Client: What is the target?

Consultant: A DUF3010 family protein from Flavobacterium, possibly just one domain of it. The site is a helical stretch near its N-terminus, together with a loop from further along the chain.

Client: The target sequence is: MFLRFIKDFSLKKIIKNSLSNYQPTVATGKVLSVGVVLDESYFNDKEALVSELVSKGIARNAIETLSFLESVKKGQEPKDAFFTRGNISATGSFNKNDVEAFINKTFDMLISYYDVDKPPLMLATIKSKAKFKVGFATTNDRLDNFMISLPAEKYKEFVAELFKYLKILNKI

The starting design, a 66-residue minibinder, is: SPNQRRFASLVLRYFETGDRAILAQAQALVPRVPVSDKDRRYLRVALRVLAPIVEARGRAERAANN

The predicted pose of the binder on its target:
């Protein structure tokens, strides 16, 4: 509780300072590679979300996920890429190789699949080098190029709305 | 713990006021906060990172008020 408060407070200030000059890059081109950042502390339908993206024409091997967890017990670590607050330094750097690889990859699109802002998730979105960033309208309006006004449990509707927009923009 | 709450209070007050004396009090309290050595290092670095943010904001606020 104490460490979570201090970490979130400190990261919030680092994030606010970074956001003053932050503008997500808007690149032209088709969406072939997709990164997905998830808050798996409350969203339990990761595989269904990935299947929806595949059903819309994204190759399964072109989709990578990164999950945030509030905590992980020893011996119960997920197999897929994940991070906790412990993987973020006081300077706002990620200290885990698979997280570093994810945020440094220039995905054609990043989906920030969390409808509640948390500093660790916001930091992942900000640091991502993805060319086009998508998220929920309930999150900070400076994070993403495009925001969808739906709750996270309605992932089928989210993906449908997203791909309608991508078609209008000639990105698919 | 009392020192965890005191440290949190000092950090908040420093950020709200920009008062360097409060920053000094928070820095001095770090050795007495009941946390691991790794987490103590985190607290120390966090204060170091926050200070220039707070100082830059104070300069901007003074400039905007002139």
């Amino acid at each position: 509780m104490f460490l979570r408060f201090i970490k979130d407070f400190s990261l919030k200030k680092i994030i606010k300072n970074s956001l003053s000059n932050y503008q997500p890059t808007v690149a032209t081109g088709k969406v072939l590679s997709v990164g997905v950042v998830l808050d798996e502390s409350y969203f339990n339908d990761k595989e269904a979300l990935v299947s929806e993206l595949v059903s819309k024409g994204i190759a399964r091997n072109a989709i990578e996920t990164l999950s945030f967890l509030e905590s992980v017990k020893k011996g119960q670590e997920p197999k897929d890429a994940f991070f906790t607050r412990g993987n973020i330094s006081a300077t706002g750097s990620f200290n885990k190789n698979d997280v570093e690889a994810f945020i440094n990859k220039t995905f054609d699109m990043l989906i920030s699949y969390y409808d509640v802002d948390k500093p660790p998730l916001m930091l992942a979105t900000i640091k991502s080098k993805a060319k086009f960033k998508v998220g929920f309208a309930t999150t900070n309006d400076r994070l993403d190029n495009f925001m969808i006004s739906l709750p996270a449990e309605k992932y089928k509707e989210f993906v449908a709305e997203l791909f309608k927009y991508l078609k209008i923009l000639n990105k698919i | 713990s009392p020192n965890q709450r005191r440290f949190a209070s000092l950090v908040l007050r420093y950020f709200e006021t920009g008062d360097r004396a409060i920053l000094a009090q928070a820095q001095a309290l770090v050795p007495r906060v009941p946390v691991s050595d790794k987490d103590r290092r985190y607290l120390r670095v966090a204060l170091r990172v926050l200070a220039p943010i707070v100082e830059a904001r104070g300069r901007a606020e003074r400039a905007a008020n002139n």

How do they meet, and how are swaps judged?

Consultant: The binder's first and third helices and a loop lie against the target's Phe2 to Asn17, and its third helix also reaches the target's Ser89 to Thr91. Each swap's effect is inferred from how a modelled interface rates, so structures and outcomes are computed, not measured.

Client: Take a binder mutant with leucine in place of Val35, aspartate in place of Tyr42 and leucine in place of Ile53.

Consultant: It is predicted to destabilize the complex severely. Originally Val35 meets the target's Phe2, Tyr42 its Lys7, Ser89 and Ala90, and Ile53 its Lys13, Ile14 and Asn17. The mutant has no reliable placement, and no single swap can be blamed.

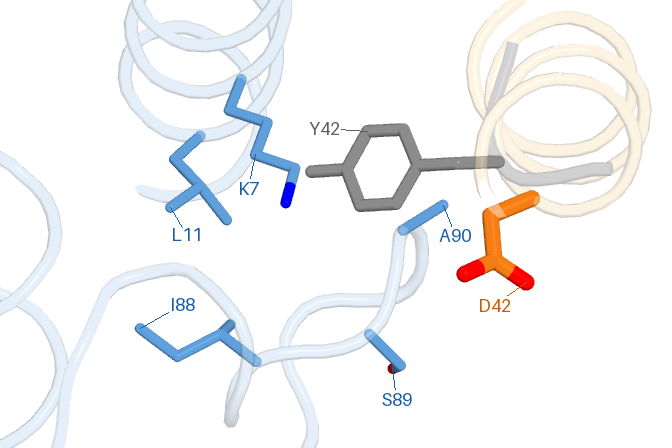
Aspartate in place of Tyr42, overlaid on the earlier pose near target Lys7, Ser89 and Ala90, with the old side chain gray, the new orange and the target's residues blue. Here and below, any dashes link polar atoms that lie close in one sampled model; the text counts only contacts that most of the models share.

Client: What about alanine in place of Leu12?

Consultant: That is predicted to diminish binding. Leucine rests against the target's Phe5 and Phe9, whereas alanine only grazes Phe9. A methyl group is probably too short to cover those rings.

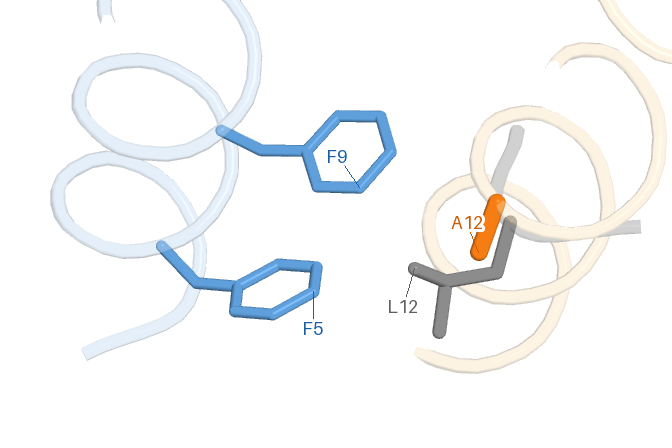
Alanine in place of Leu12, with target Phe5 and Phe9.

Client: And aspartate in place of Gln4, with tryptophan in place of Phe7?

Consultant: The pair is computed to be highly unfavorable. Both original residues touch the target's Phe2, and Phe7 also its Ile6. The mutant's position is uncertain; charge or bulk beside this greasy patch could be responsible.

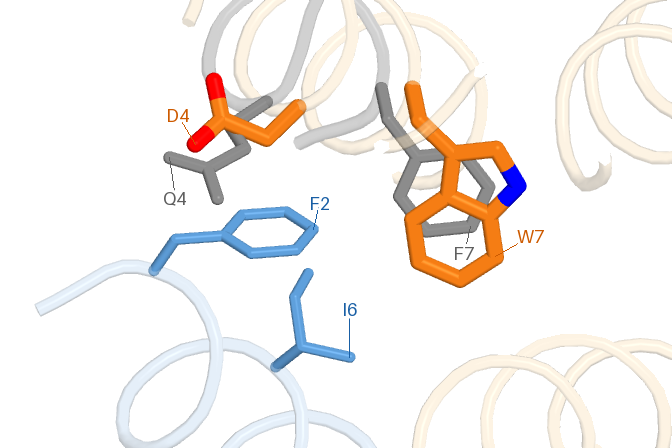
Tryptophan in place of Phe7 and aspartate in place of Gln4, with target Phe2 and Ile6.

Client: Tyrosine in place of Gln4, alone?

Consultant: It is inferior by the score. Glutamine's contact with the target's Phe2 gives way to a doubtful pose, so an extra ring brings no evident benefit there.

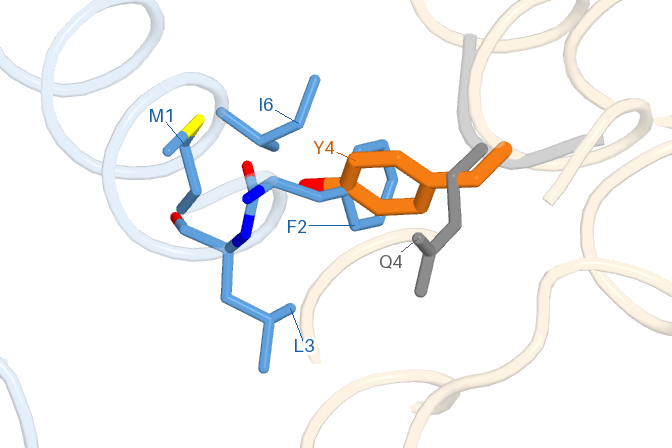
Tyrosine in place of Gln4, overlaid on the earlier pose near target Phe2 and Leu3.

Client: How does lysine in place of Ala8 fare?

Consultant: It is predicted to stabilize the complex, and becomes the current lead. Both residues contact the target's Phe5, but lysine's long hydrocarbon stem may cover more of the ring while its charge stays in water.

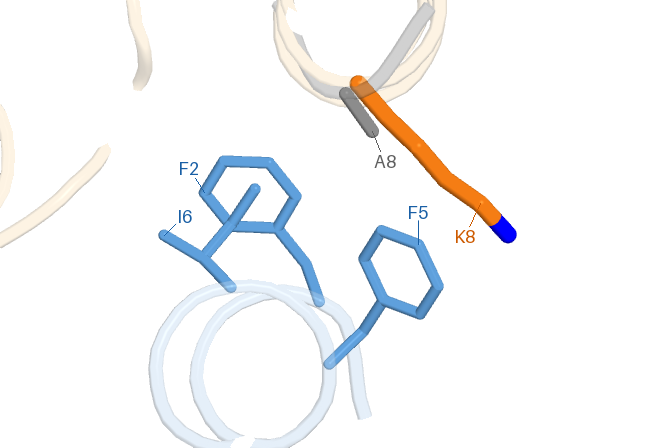
Lysine in place of Ala8, with target Phe2, Phe5 and Ile6.

Client: Valine in place of Phe15?

Consultant: The score is essentially unchanged, and the current lead stays. Valine touches the target's Phe9 and Lys13 as phenylalanine does, suggesting that the ring is dispensable.

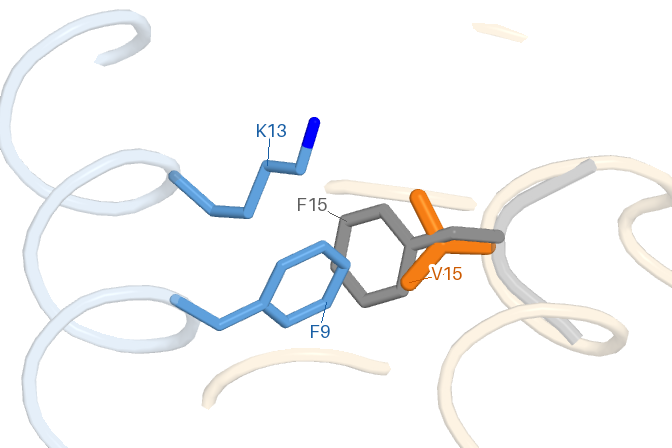
Valine in place of Phe15, with target Phe9 and Lys13.

Client: Suppose we have threonine in place of Phe7 and arginine in place of Tyr42.

Consultant: Predicted binding diminishes sharply, with no dependable pose. The swaps remove rings lying against the target's Phe2 and Ile6, and against its Lys7 and loop. Arginine may also repel that lysine, but the effects cannot be separated.

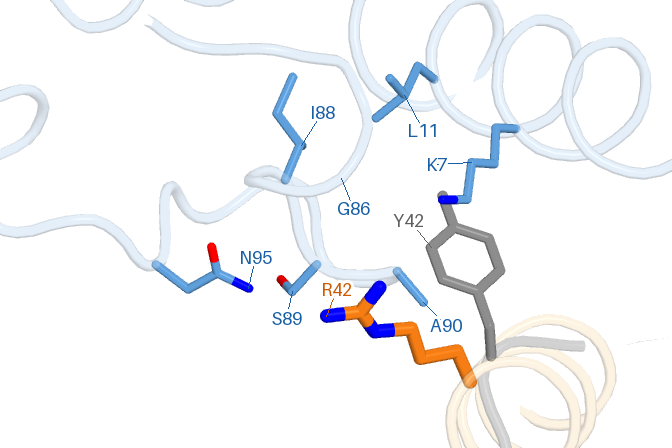
Arginine in place of Tyr42, overlaid on the earlier pose near target Lys7, Ser89 and Ala90.

Client: What of tryptophan in place of Lys8, methionine in place of Val11 and leucine in place of Tyr42?

Consultant: That mutant is far inferior by the score. In the current lead, Lys8 meets the target's Phe5, Val11 its Phe9, and Tyr42 its Lys7 and loop. The replacements leave the docking unresolved, so hydrophobic character alone seems insufficient.

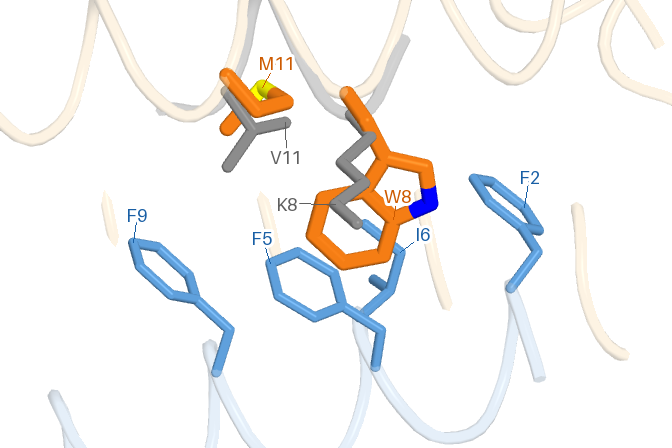
Tryptophan in place of Lys8 and methionine in place of Val11, overlaid on the earlier pose near target Phe5 and Phe9.

Client: And only proline in place of Tyr42?

Consultant: It is predicted to destabilize the complex greatly, leaving no trustworthy pose. Losing the ring that spans the target's helix and loop may matter, since every replacement here so far accompanies a steep drop. Proline can also break the binder's helix, which clouds the inference.

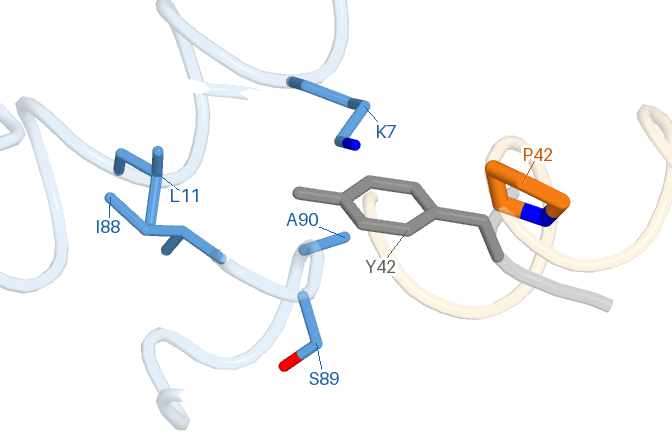
Proline in place of Tyr42, with target Lys7, Ser89 and Ala90.

Client: Arginine in place of Tyr42, with tyrosine in place of Leu50?

Consultant: This is computed to be very unfavorable. Leu50 normally lies along the target's Lys13, but the mutant cannot be placed with confidence. With Tyr42 also gone, the effect at position 50 remains unknown.

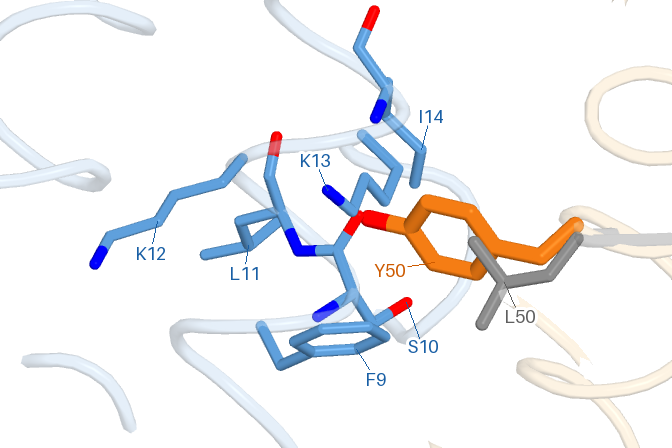
Tyrosine in place of Leu50, overlaid on the earlier pose near target Phe9, Lys13 and Ile14.

Client: What does alanine in place of Val33 do?

Consultant: It is predicted to diminish binding substantially. Alanine still touches the target's Phe2, but the binder's Val35 loses that contact. Meanwhile, binder Val11 gains the target's Phe5 and Ile6, and binder Leu43 its Leu3. The loop's grip on Phe2 may matter more than those gains.

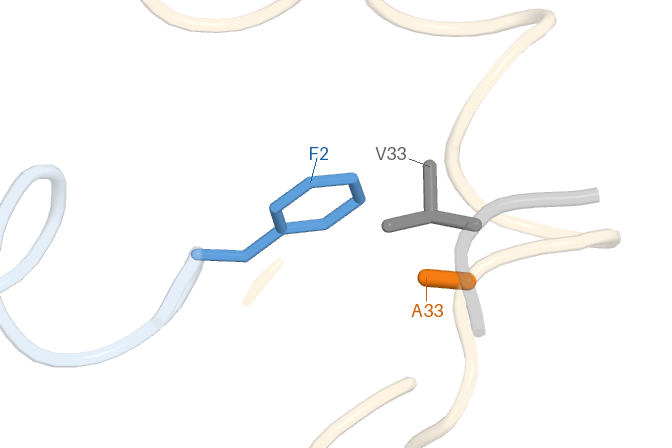
Alanine in place of Val33, with target Phe2.

Client: Consider tryptophan in place of Val35 and arginine in place of Val49.

Consultant: Together they are predicted to destabilize the complex heavily, and no clear pose emerges. Val35 sits against the target's Phe2, and Val49 against its Ile14 and Thr91. Either larger replacement might crowd its partners.

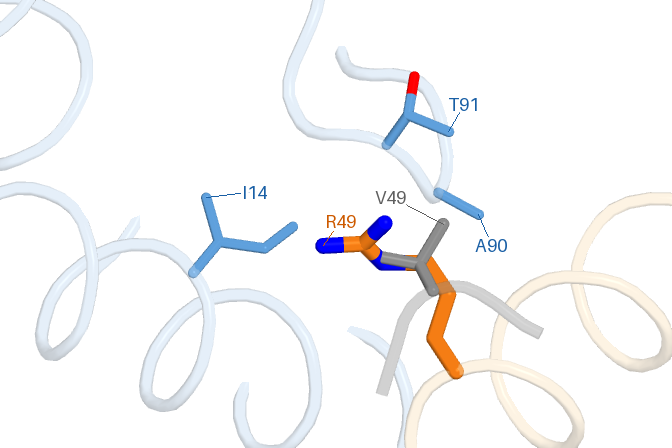
Arginine in place of Val49, with target Ile14, Ala90 and Thr91.

Client: How about valine in place of Leu12, valine in place of Phe15 and glutamate in place of Val45?

Consultant: The combination is predicted to boost binding and becomes the current lead. Val12 keeps the target's Phe5 and Phe9, unlike alanine earlier, and Val15 keeps its Phe9 and Lys13. Glu45 only brushes the target's Ala90, which valine contacts more fully. These contacts do not explain the gain, and the swap at 15 is neutral alone.

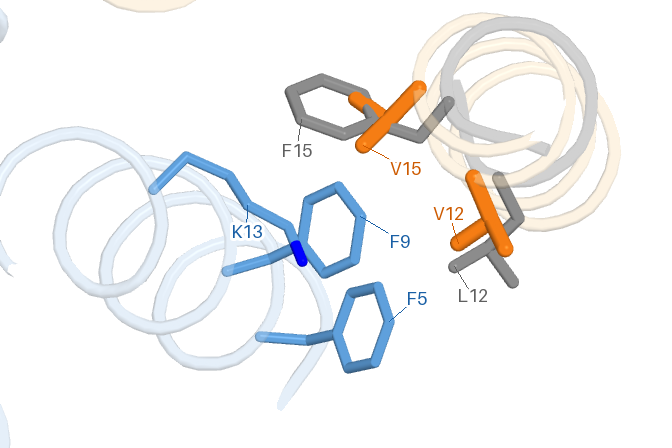
Valine in place of both Leu12 and Phe15, with target Phe5, Phe9 and Lys13.

Client: Valine in place of Ala46?

Consultant: It is computed to be about neutral and is not kept. Alanine skims the target's Ser10 and Ala90, while valine settles against its Ile6 and Ser10. Closer contact need not be an improvement.

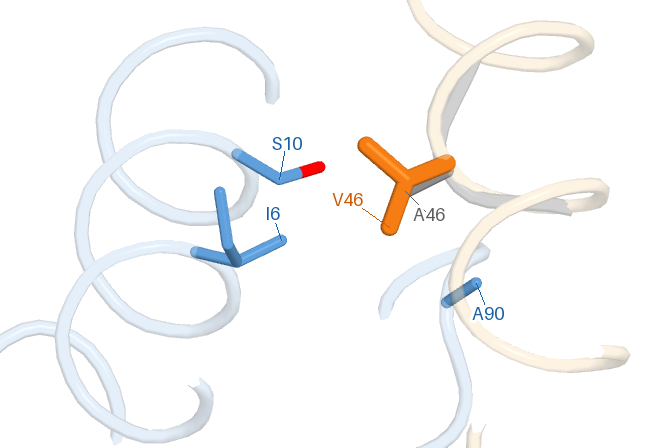
Valine in place of Ala46, with target Ile6, Ser10 and Ala90.

Client: And asparagine in place of Glu45, isoleucine in place of Arg48 and alanine in place of Arg57?

Consultant: The mutant is markedly inferior by the score. Position 45 still just brushes the target's Ala90, and position 48 has no lasting contact either way. Alanine removes a like charge near the target's Lys16, which would ordinarily help. The contacts leave this drop unexplained.

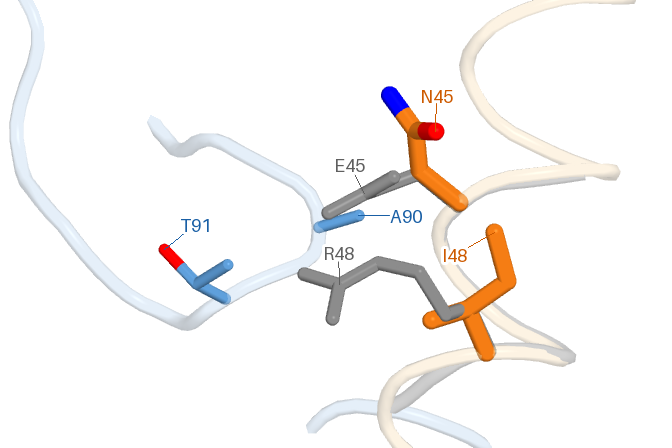
Asparagine in place of Glu45 and isoleucine in place of Arg48, with target Ala90 and Thr91.

Client: What about glutamate in place of Arg5 and valine in place of Pro52?

Consultant: They are computed to be favorable, giving a new current lead. Neither position holds the target before or after, though the binder's Ile53 gains the target's Lys13 and loses its Asn17. Removing proline may steady the third helix, or less positive charge may suit this lysine-rich site; neither swap is tested alone.

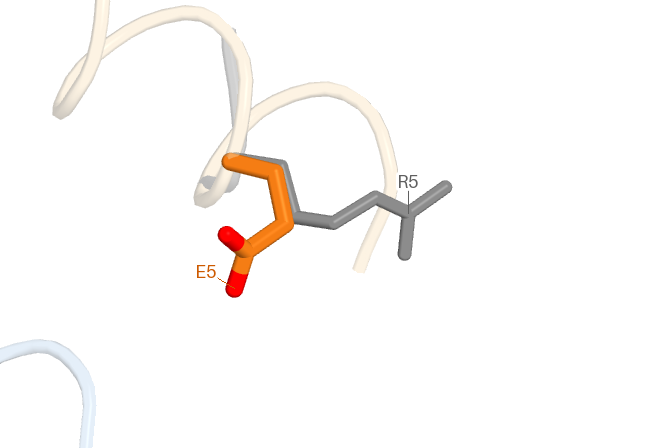
Glutamate in place of Arg5, with no target residue close enough to draw.

Client: Which design is best overall?

Consultant: That one, far superior to the start by the score, with a confidently predicted interface. It carries Glu5, Lys8, Val12, Val15, Glu45 and Val52.

Its sequence is: SPNQERFKSLVVRYVETGDRAILAQAQALVPRVPVSDKDRRYLREALRVLAVIVEARGRAERAANN

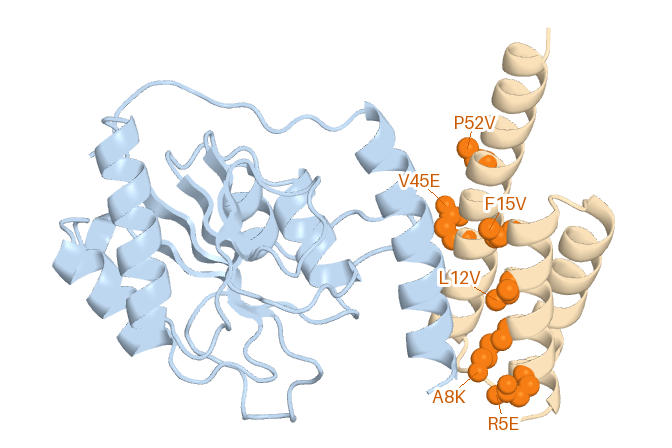
The final complex, target pale blue and binder pale orange, with side chains that differ from the start as orange spheres.

Client: So what does this target want from a binder?

Consultant: The predictions favor close, mostly nonpolar cover for its phenylalanines. The binder's Gln4, Phe7, Val33, Val35 and Leu43 surround the target's Phe2, and a long lysine at 8 reaches both Phe2 and Phe5. Valines at 11, 12 and 15 suffice for its Phe9. Along the binder's third helix, the predictions favor keeping Tyr42 against the target's Lys7 and Ala90, with aliphatic residues at 49, 50 and 53 along its Lys13 and Ile14.

They disfavor alanine at binder positions 12 and 33, tyrosine at 4 and proline at 42. Other replacements of Tyr42, and bulkier residues at 7, 35 and 49, fare poorly too, but only in combinations, so those warnings are less certain.